# Nanobody substitutions against an HMA domain-containing protein from Methanosarcinales

Target: MVMRTLEIRKIRFLIPHDRIDDVVSRIKEINKALEITVKGDEVQVAGDLRNAKMRKSILKLLWGESYG

Starting nanobody, numbered sequentially: QVQLVESGGGLVQPGGSLRLSCAASGSNFSENAMGWYRQAPGKQRELVAHIYSSGITTYADSVKGRFTISRDNAKNTVYLQMNSLKPEDTAVYYCNEELSLTRGGVSVSLESDDSWGQGTQVTVSS

Here is the predicted structure of the unmutated complex.
Amino acid sequence: MVMRTLEIRKIRFLIPHDRIDDVVSRIKEINKALEITVKGDEVQVAGDLRNAKMRKSILKLLWGESYG
Amino acid sequence: QVQLVESGGGLVQPGGSLRLSCAASGSNFSENAMGWYRQAPGKQRELVAHIYSSGITTYADSVKGRFTISRDNAKNTVYLQMNSLKPEDTAVYYCNEELSLTRGGVSVSLESDDSWGQGTQVTVSS
Repeated sequence: MVMRTLEIRKIRFLIPHDRIDDVVSRIKEINKALEITVKGDEVQVAGDLRNAKMRKSILKLLWGESYG
Repeated sequence: QVQLVESGGGLVQPGGSLRLSCAASGSNFSENAMGWYRQAPGKQRELVAHIYSSGITTYADSVKGRFTISRDNAKNTVYLQMNSLKPEDTAVYYCNEELSLTRGGVSVSLESDDSWGQGTQVTVSS
């Protein structure tokens, strides 16, 4: 039982610096209402993250490109 | 299911130091990220320091160079070393556990907003 994931408020992740602009732009395309903060190589995405399809799209963006 | 207990707060003069501790009970501490937050009266809770399960750390600009987050996975404990304290650091400090998901060497931390402990009070005053 994962009760804490029902209230997801932020997603944080570290990615290579040269991927940041592309990743930020693509997350905004998924949901323009999300607040994105970039600090060095860390990206924070905040907002209404309860939608599982939206979270999956964000994670696929991060992980699908990392496998190559 | 995870219980988090903050300690180490107190009254200290400007320029002083404190070390906060957060003891976690429950499974998977070493697999999760941890964060320290603070909330002053009438203000929103803010993240001050975060440590990924990998050990990589990040800080709010207001505390960079003065605060250090660390973890001891054998003791299920996260620490916040607070140096060069200022009156504006006065707040209740909370720790929180963040679910980590890792795939292909990329870690993602998910911050939940569903439970917070009592916190530990830090007061910086002459």

All structures and outcomes here are computed predictions, not measurements.

## Design 1

Problem: What follows from changing the nanobody's tyrosine 52 to threonine, valine 106 to isoleucine and serine 107 to alanine?

Solution: Predicted affinity falls, and the binding geometry becomes uncertain. Tyr52 in CDR2 originally touches target Leu14 and hydrogen-bonds to target Glu42, while Val106 in CDR3 meets target Trp63. Threonine may be too short to replace tyrosine, though no substitution is isolated. The starting nanobody remains the parent sequence, which only an improvement replaces.

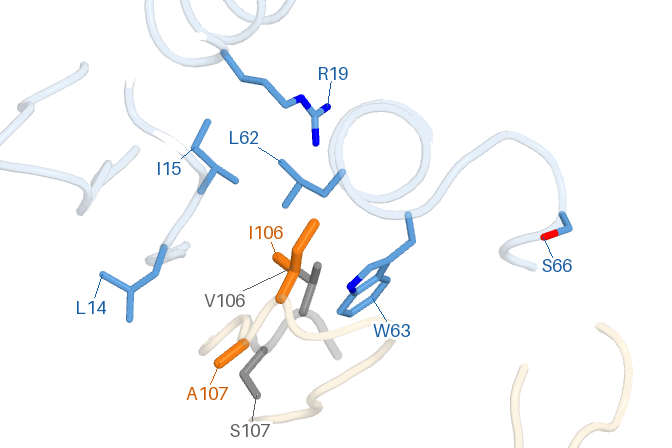
Valine 106 to isoleucine and serine 107 to alanine near target Leu14 and Trp63, with old side chains gray, new ones orange and target residues blue. Only one of the repeated predictions is pictured each time, with dashes for its possible hydrogen bonds; the text follows the consensus of the predictions, so the two can differ.

## Design 2

Problem: What does serine 112 to threonine do?

Solution: The predicted effect is positive. Ser112 in CDR3 grazes target Glu7, and threonine also brushes target Ile8 and Arg9. Its branched side chain may favor an extended backbone beside the target's strand. This becomes the parent sequence.

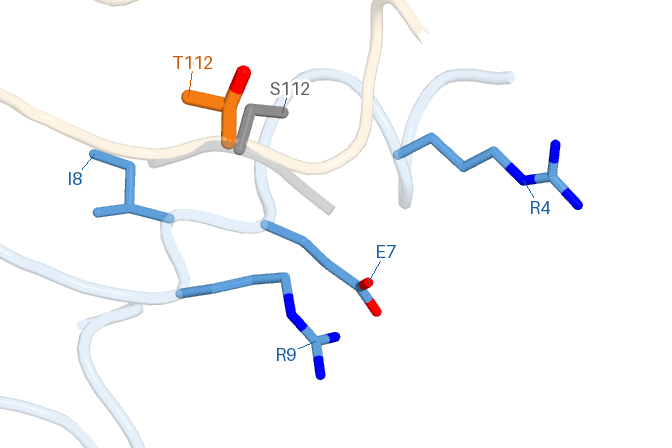
Serine 112 to threonine beside target Glu7, Ile8 and Arg9.

## Design 3

Problem: How does aspartate 113 to tyrosine fare?

Solution: Predicted affinity is essentially unchanged. Tyrosine removes a negative charge near target Glu7 while keeping the backbone hydrogen bond to it and contact with target Arg9. The backbone may matter more than the side chain here. Asp113 stays.

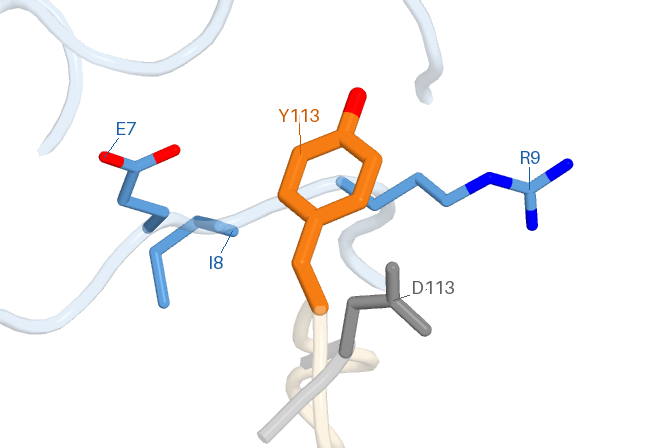
Aspartate 113 to tyrosine beside target Glu7 and Arg9.

## Design 4

Problem: What happens with histidine 50 to glutamate?

Solution: Predicted affinity falls sharply, leaving no reliable model of the complex. His50 in CDR2 rests against target Arg12. Glutamate could in principle pair with arginine, but losing the ring, or approaching target Glu42 with a like charge, may cost more.

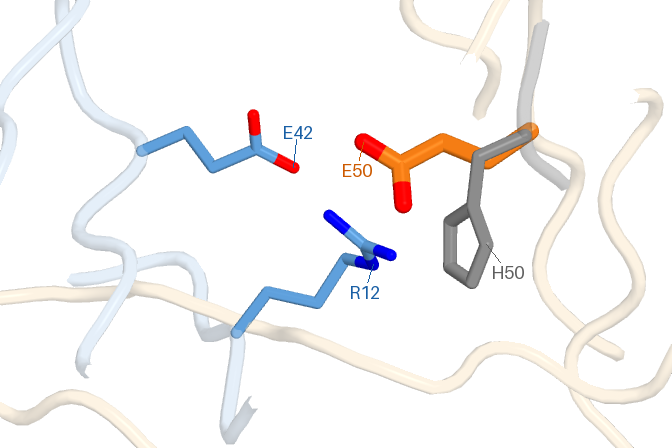
Histidine 50 to glutamate, overlaid on the earlier pose, near target Arg12 and Glu42.

## Design 5

Problem: What results from arginine 103 to proline, glutamate 111 to glycine and aspartate 114 to glycine?

Solution: The combination is computed to be strongly unfavorable, with no settled pose. In the parent sequence, Arg103 contacts target Trp63 and Tyr67, Glu111 forms a salt bridge with target Arg12, and Asp114 has no stable partner. A proline and two glycines may reshape CDR3.

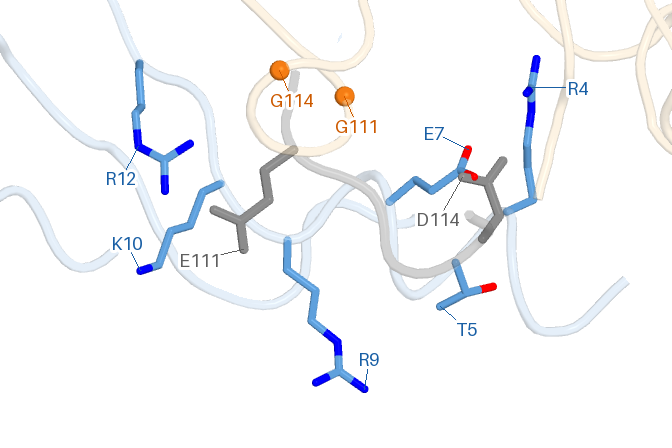
Glutamate 111 and aspartate 114 to glycine near target Glu7, Arg9, Lys10 and Arg12.

## Design 6

Problem: How do isoleucine 56 to lysine and glutamate 111 to glycine compare with the parent sequence?

Solution: They come out ahead in the prediction and are kept. Lys56 in CDR2 still touches target Leu14, plausibly through its hydrocarbon stem. Gly111 loses the salt bridge but retains backbone hydrogen bonds to target Arg9 and Lys10. Elsewhere, Thr58 gains a hydrogen bond to target Glu42, and Asp113 loses both its bond and its charge conflict with target Glu7. Neither substitution can be credited alone.

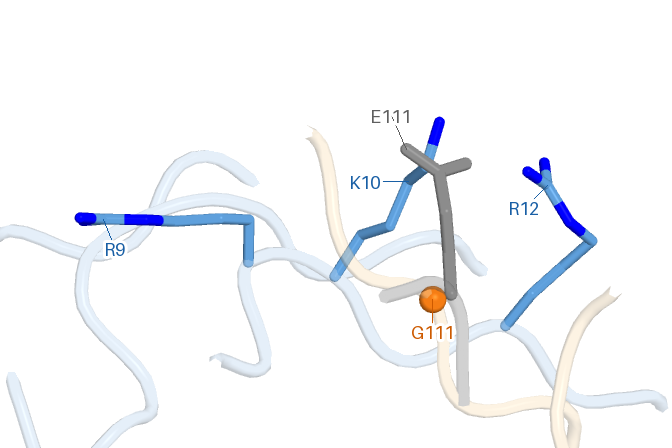
Glutamate 111 to glycine beside target Arg9, Lys10 and Arg12.

## Design 7

Problem: What about leucine 99 to proline, serine 109 to threonine and glycine 111 to glutamate?

Solution: These are expected to reduce affinity. Position 99 has no lasting target contact either way, and Thr109 keeps the backbone bond to target Arg12. Glu111 adds salt bridges to target Arg9 and Arg12, but Tyr37 loses a hydrogen bond to the latter, and Asp113 again approaches target Glu7. The contacts offer no clear explanation.

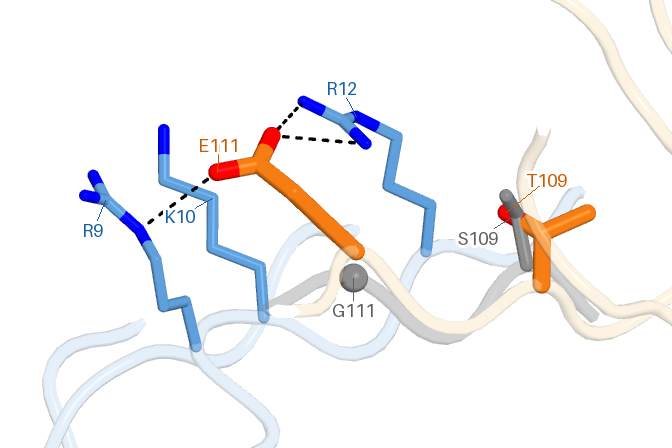
Glycine 111 to glutamate and serine 109 to threonine beside target Arg9, Lys10 and Arg12.

## Design 8

Problem: What follows from glutamate 98 to aspartate, leucine 101 to tyrosine, glycine 111 to glutamate and aspartate 114 to asparagine?

Solution: Predicted affinity rises, and all four carry forward. Asp98 preserves a salt bridge to target Arg12, and Glu111 adds another. Tyr101 replaces leucine against target Trp63, where an aromatic ring may fit well. Asn114 only skims target Leu6. Tyr52 gains contact with target Phe13 as Val108 loses it, so the benefit may be distributed.

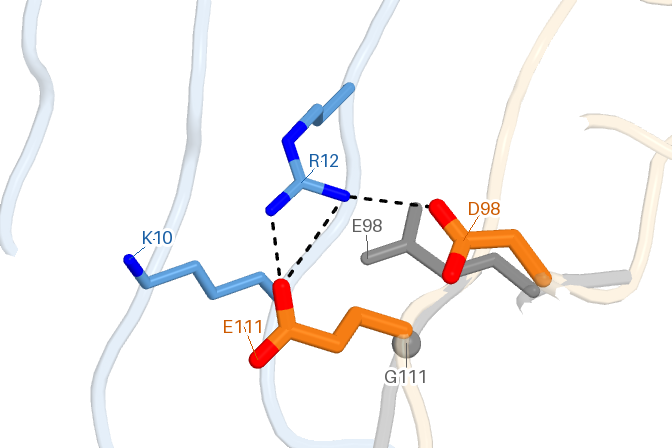
Glycine 111 to glutamate and glutamate 98 to aspartate near target Lys10 and Arg12.

## Design 9

Problem: How do glutamate 31 to arginine, threonine 102 to serine and serine 109 to threonine fare?

Solution: The set is computed to be favorable and becomes the parent sequence. Its own contacts hardly change: position 31 in CDR1 has none that persist, 102 grazes target Trp63, and 109 bonds to the backbone of target Arg12. Elsewhere, Ser107 gains a backbone bond to target Leu14 and Val106 reaches target Ile15, while Asp98 loses its salt bridge. The loop may be settling differently.

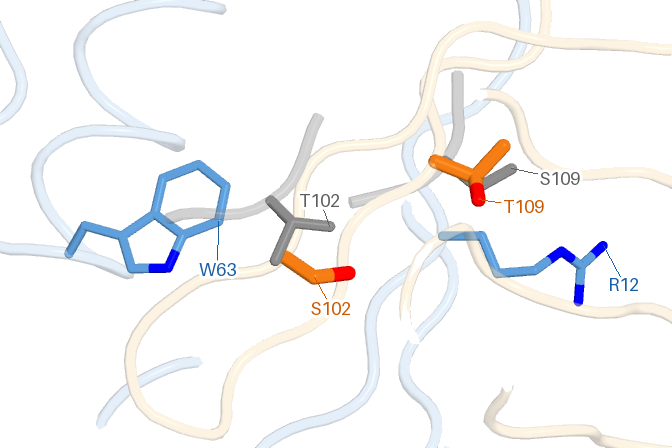
Serine 109 to threonine and threonine 102 to serine near target Arg12 and Trp63.

## Design 10

Problem: What results from tyrosine 52 to aspartate, glutamate 111 to aspartate and threonine 112 to glutamate?

Solution: The predicted effect is strongly negative, and the pose is unresolved. Tyr52 in the parent sequence covers target Arg12, Phe13 and Leu14, Glu111 reaches target Arg12, and Thr112 lies along target Leu6 through Ile8. Besides removing a ring, the substitutions could put acids near target Glu42 and Glu7.

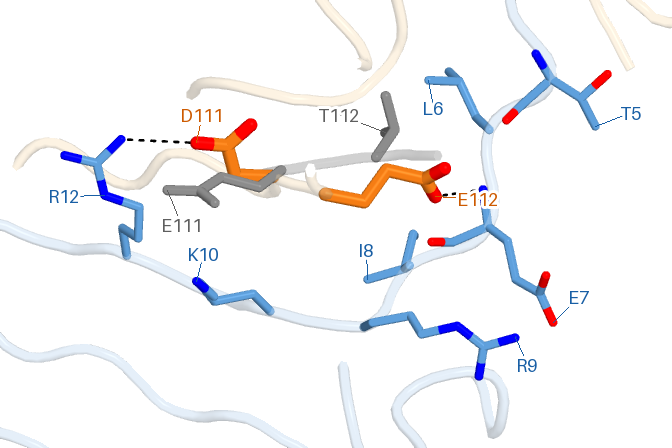
Glutamate 111 to aspartate and threonine 112 to glutamate along target Leu6 through Lys10 and Arg12.

## Design 11

Problem: What do threonine 58 to glutamine and valine 108 to isoleucine do?

Solution: They are expected to reduce affinity greatly, and no dependable pose emerges. Thr58 touches target Leu14 and hydrogen-bonds to target Glu42, while Val108 sits against target Phe13 and Trp63. Both replacements are larger, so either could crowd a snug site.

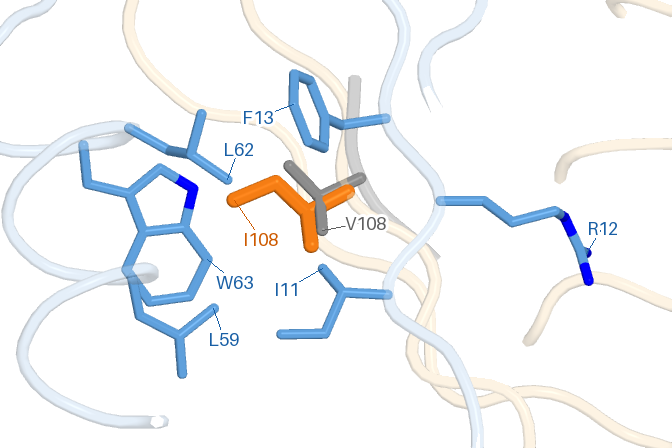
Valine 108 to isoleucine among target Phe13, Leu59, Leu62 and Trp63.

## Design 12

Problem: What happens with tyrosine 59 to valine and arginine 103 to valine?

Solution: This design comes out behind in the prediction. Position 59 in CDR2 loses its backbone hydrogen bond to target Lys39. Val103 touches target Leu59 instead of Trp63, and Tyr101 and Val106 also lose contact with that tryptophan. Uncovering its large ring is a plausible cost.

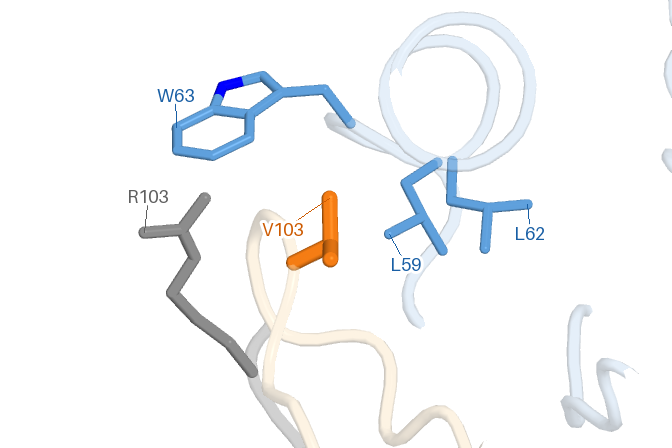
Arginine 103 to valine, with the old binder overlaid on the new pose, near target Leu59 and Trp63.

## Design 13

Problem: How do arginine 103 to glycine, serine 107 to isoleucine and glutamate 111 to valine fare?

Solution: Predicted affinity drops steeply, with the placement left uncertain. The original residues bond to target Trp63, Leu14, and Arg9 and Lys10, respectively. Design 6 tolerates losing the Glu111 side chain, so suspicion leans toward positions 103 and 107, although valine is not tested alone.

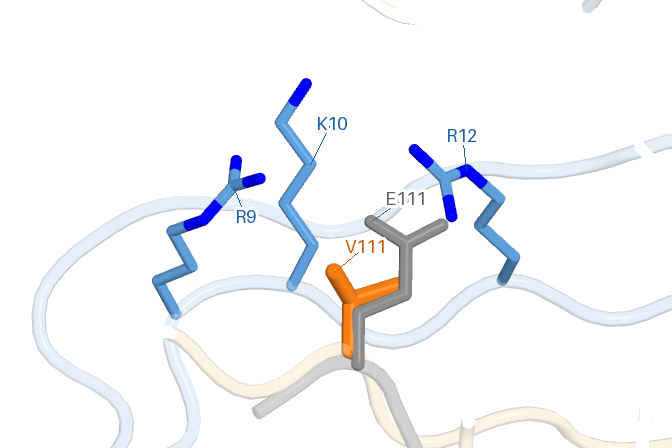
Glutamate 111 to valine beside target Arg9, Lys10 and Arg12.

## Design 14

Problem: What does leucine 99 to proline do alone?

Solution: It is expected to enhance affinity and is kept. Neither residue holds a target contact, though Asp113 now touches target Glu7. Proline may stiffen the base of CDR3 in a useful shape. Its presence in Design 7 shows that a group's outcome need not describe each member.

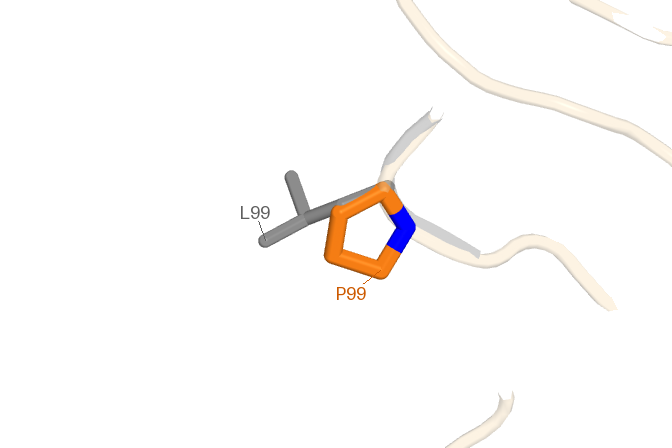
Leucine 99 to proline, with no target residue close enough to draw.

## Design 15

Problem: What follows from tyrosine 52 to valine, threonine 109 to glutamate and aspartate 113 to glutamine?

Solution: The predicted effect is severely negative, and the model cannot place the nanobody reliably. Thr109 and Asp113 bond through their backbones to target Arg12 and Glu7. Since position 113 tolerates tyrosine, likelier causes are the missing Tyr52 ring or a long, charged side chain at 109.

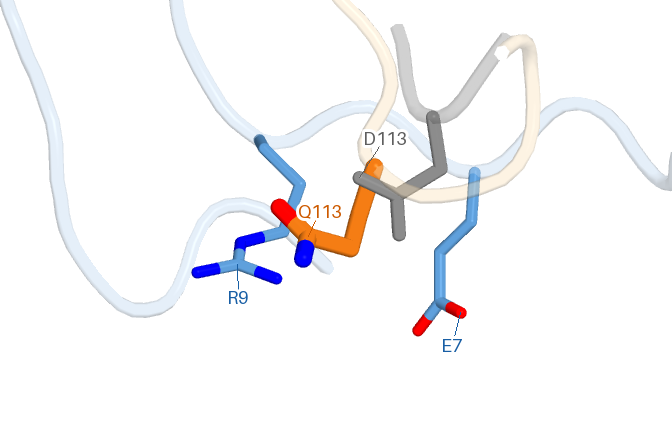
Aspartate 113 to glutamine beside target Glu7 and Arg9.

## Design 16

Problem: How does tyrosine 59 to asparagine fare?

Solution: The predicted effect is neutral, so Tyr59 stays. In this parent sequence, tyrosine only grazes target Lys39, whereas Asn59 forms a backbone hydrogen bond to it. The ring appears dispensable, and the bond seems to add little.

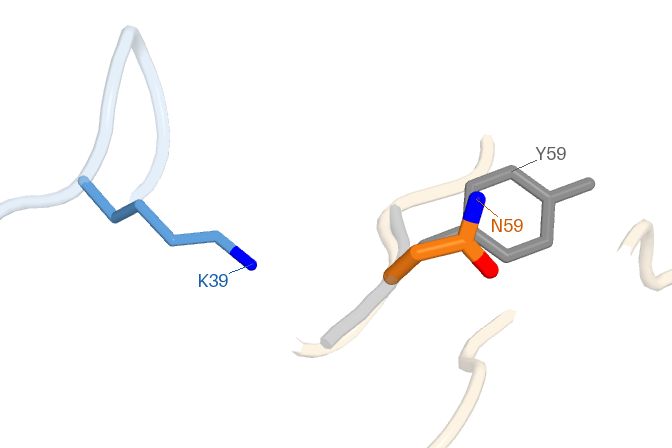
Tyrosine 59 to asparagine beside target Lys39.

## Design 17

Problem: What results from glycine 105 to arginine, valine 106 to isoleucine, valine 108 to proline and leucine 110 to serine?

Solution: The design falls far behind in the prediction and lacks a trustworthy pose. Gly105 skims target Leu14 through Pro16, the valines touch target Phe13, Ile15 and Trp63, and Leu110 meets target Ile8 and Ile11. Serine sacrifices hydrophobic surface, and proline may distort the paired strand.

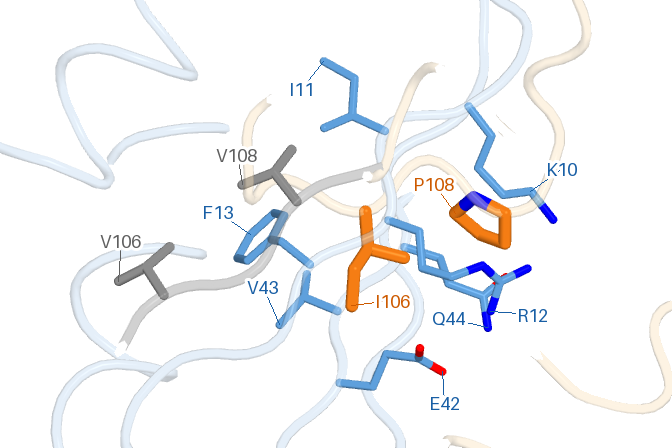
Valine 106 to isoleucine and valine 108 to proline, overlaid on the earlier pose, near target Ile11, Arg12 and Phe13.

## Design 18

Problem: What about tyrosine 52 to methionine, serine 107 to phenylalanine and threonine 109 to leucine?

Solution: They are computed to be highly unfavorable, with no well-defined complex. Methionine lacks the hydroxyl that Tyr52 offers target Glu42. Ser107 and Thr109 pair with the backbones of target Leu14 and Arg12, where bulkier residues may not fit.

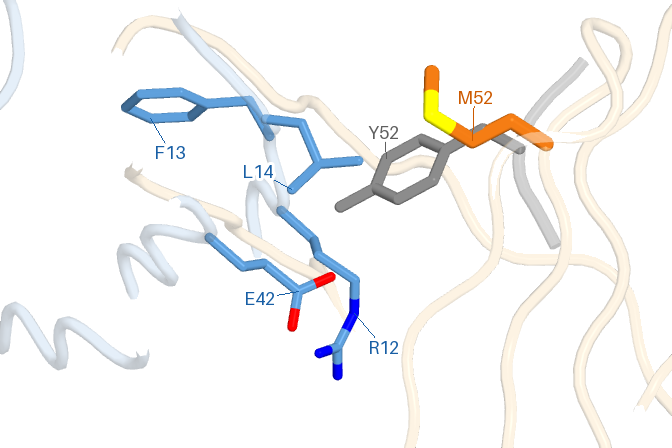
Tyrosine 52 to methionine, overlaid on the earlier pose, near target Arg12, Phe13, Leu14 and Glu42.

## Design 19

Problem: What happens with histidine 50 to glutamine, tyrosine 52 to glutamine and aspartate 113 to glutamate?

Solution: Predicted affinity falls heavily, and the pose is again uncertain. Both rings that contact target Arg12 disappear, while position 113 keeps its negative charge, previously close to target Glu7. Design 4 makes the loss of His50 a plausible contributor.

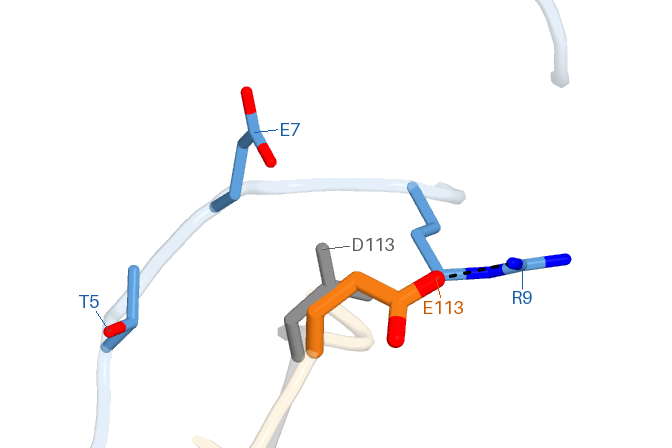
Aspartate 113 to glutamate near target Glu7 and Arg9.

## What the predictions favor

Design 14 is the best overall, with a confidently modelled interface and predicted affinity far above the start.

Final sequence: QVQLVESGGGLVQPGGSLRLSCAASGSNFSRNAMGWYRQAPGKQRELVAHIYSSGKTTYADSVKGRFTISRDNAKNTVYLQMNSLKPEDTAVYYCNEDPSYSRGGVSVTLETDNSWGQGTQVTVSS

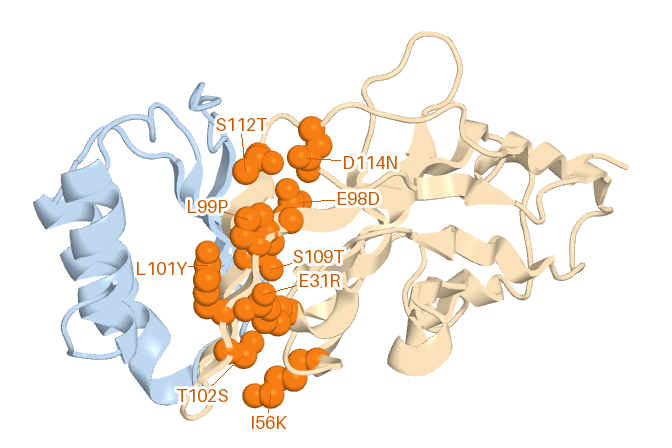
The final complex, with the target pale blue, the binder pale orange and side chains that differ from the start as orange spheres.

The predictions favor a CDR3 that runs alongside target Glu7 through Leu14, making backbone hydrogen bonds from positions 107, 109, 111 and 113. Small residues suit 107 and 109, threonine suits 112, and proline at 99 helps, apparently indirectly. Val106, Val108 and Leu110 supply hydrophobic contact, while Tyr101 and Arg103 help cover target Trp63.

In CDR2, the models favor rings at His50 and Tyr52 against target Arg12, and hydroxyls at Tyr52 and Thr58 for target Glu42. Salt bridges from Glu111 to target Arg12 and framework Asp61 to target Lys39 complete the interface, though the former appears optional. Positions 59 and 113 allow some variation.

The predictions argue against glutamate at 50 and, on evidence from combined substitutions only, against replacing Tyr52 or Arg103 or adding bulk at 106 through 109.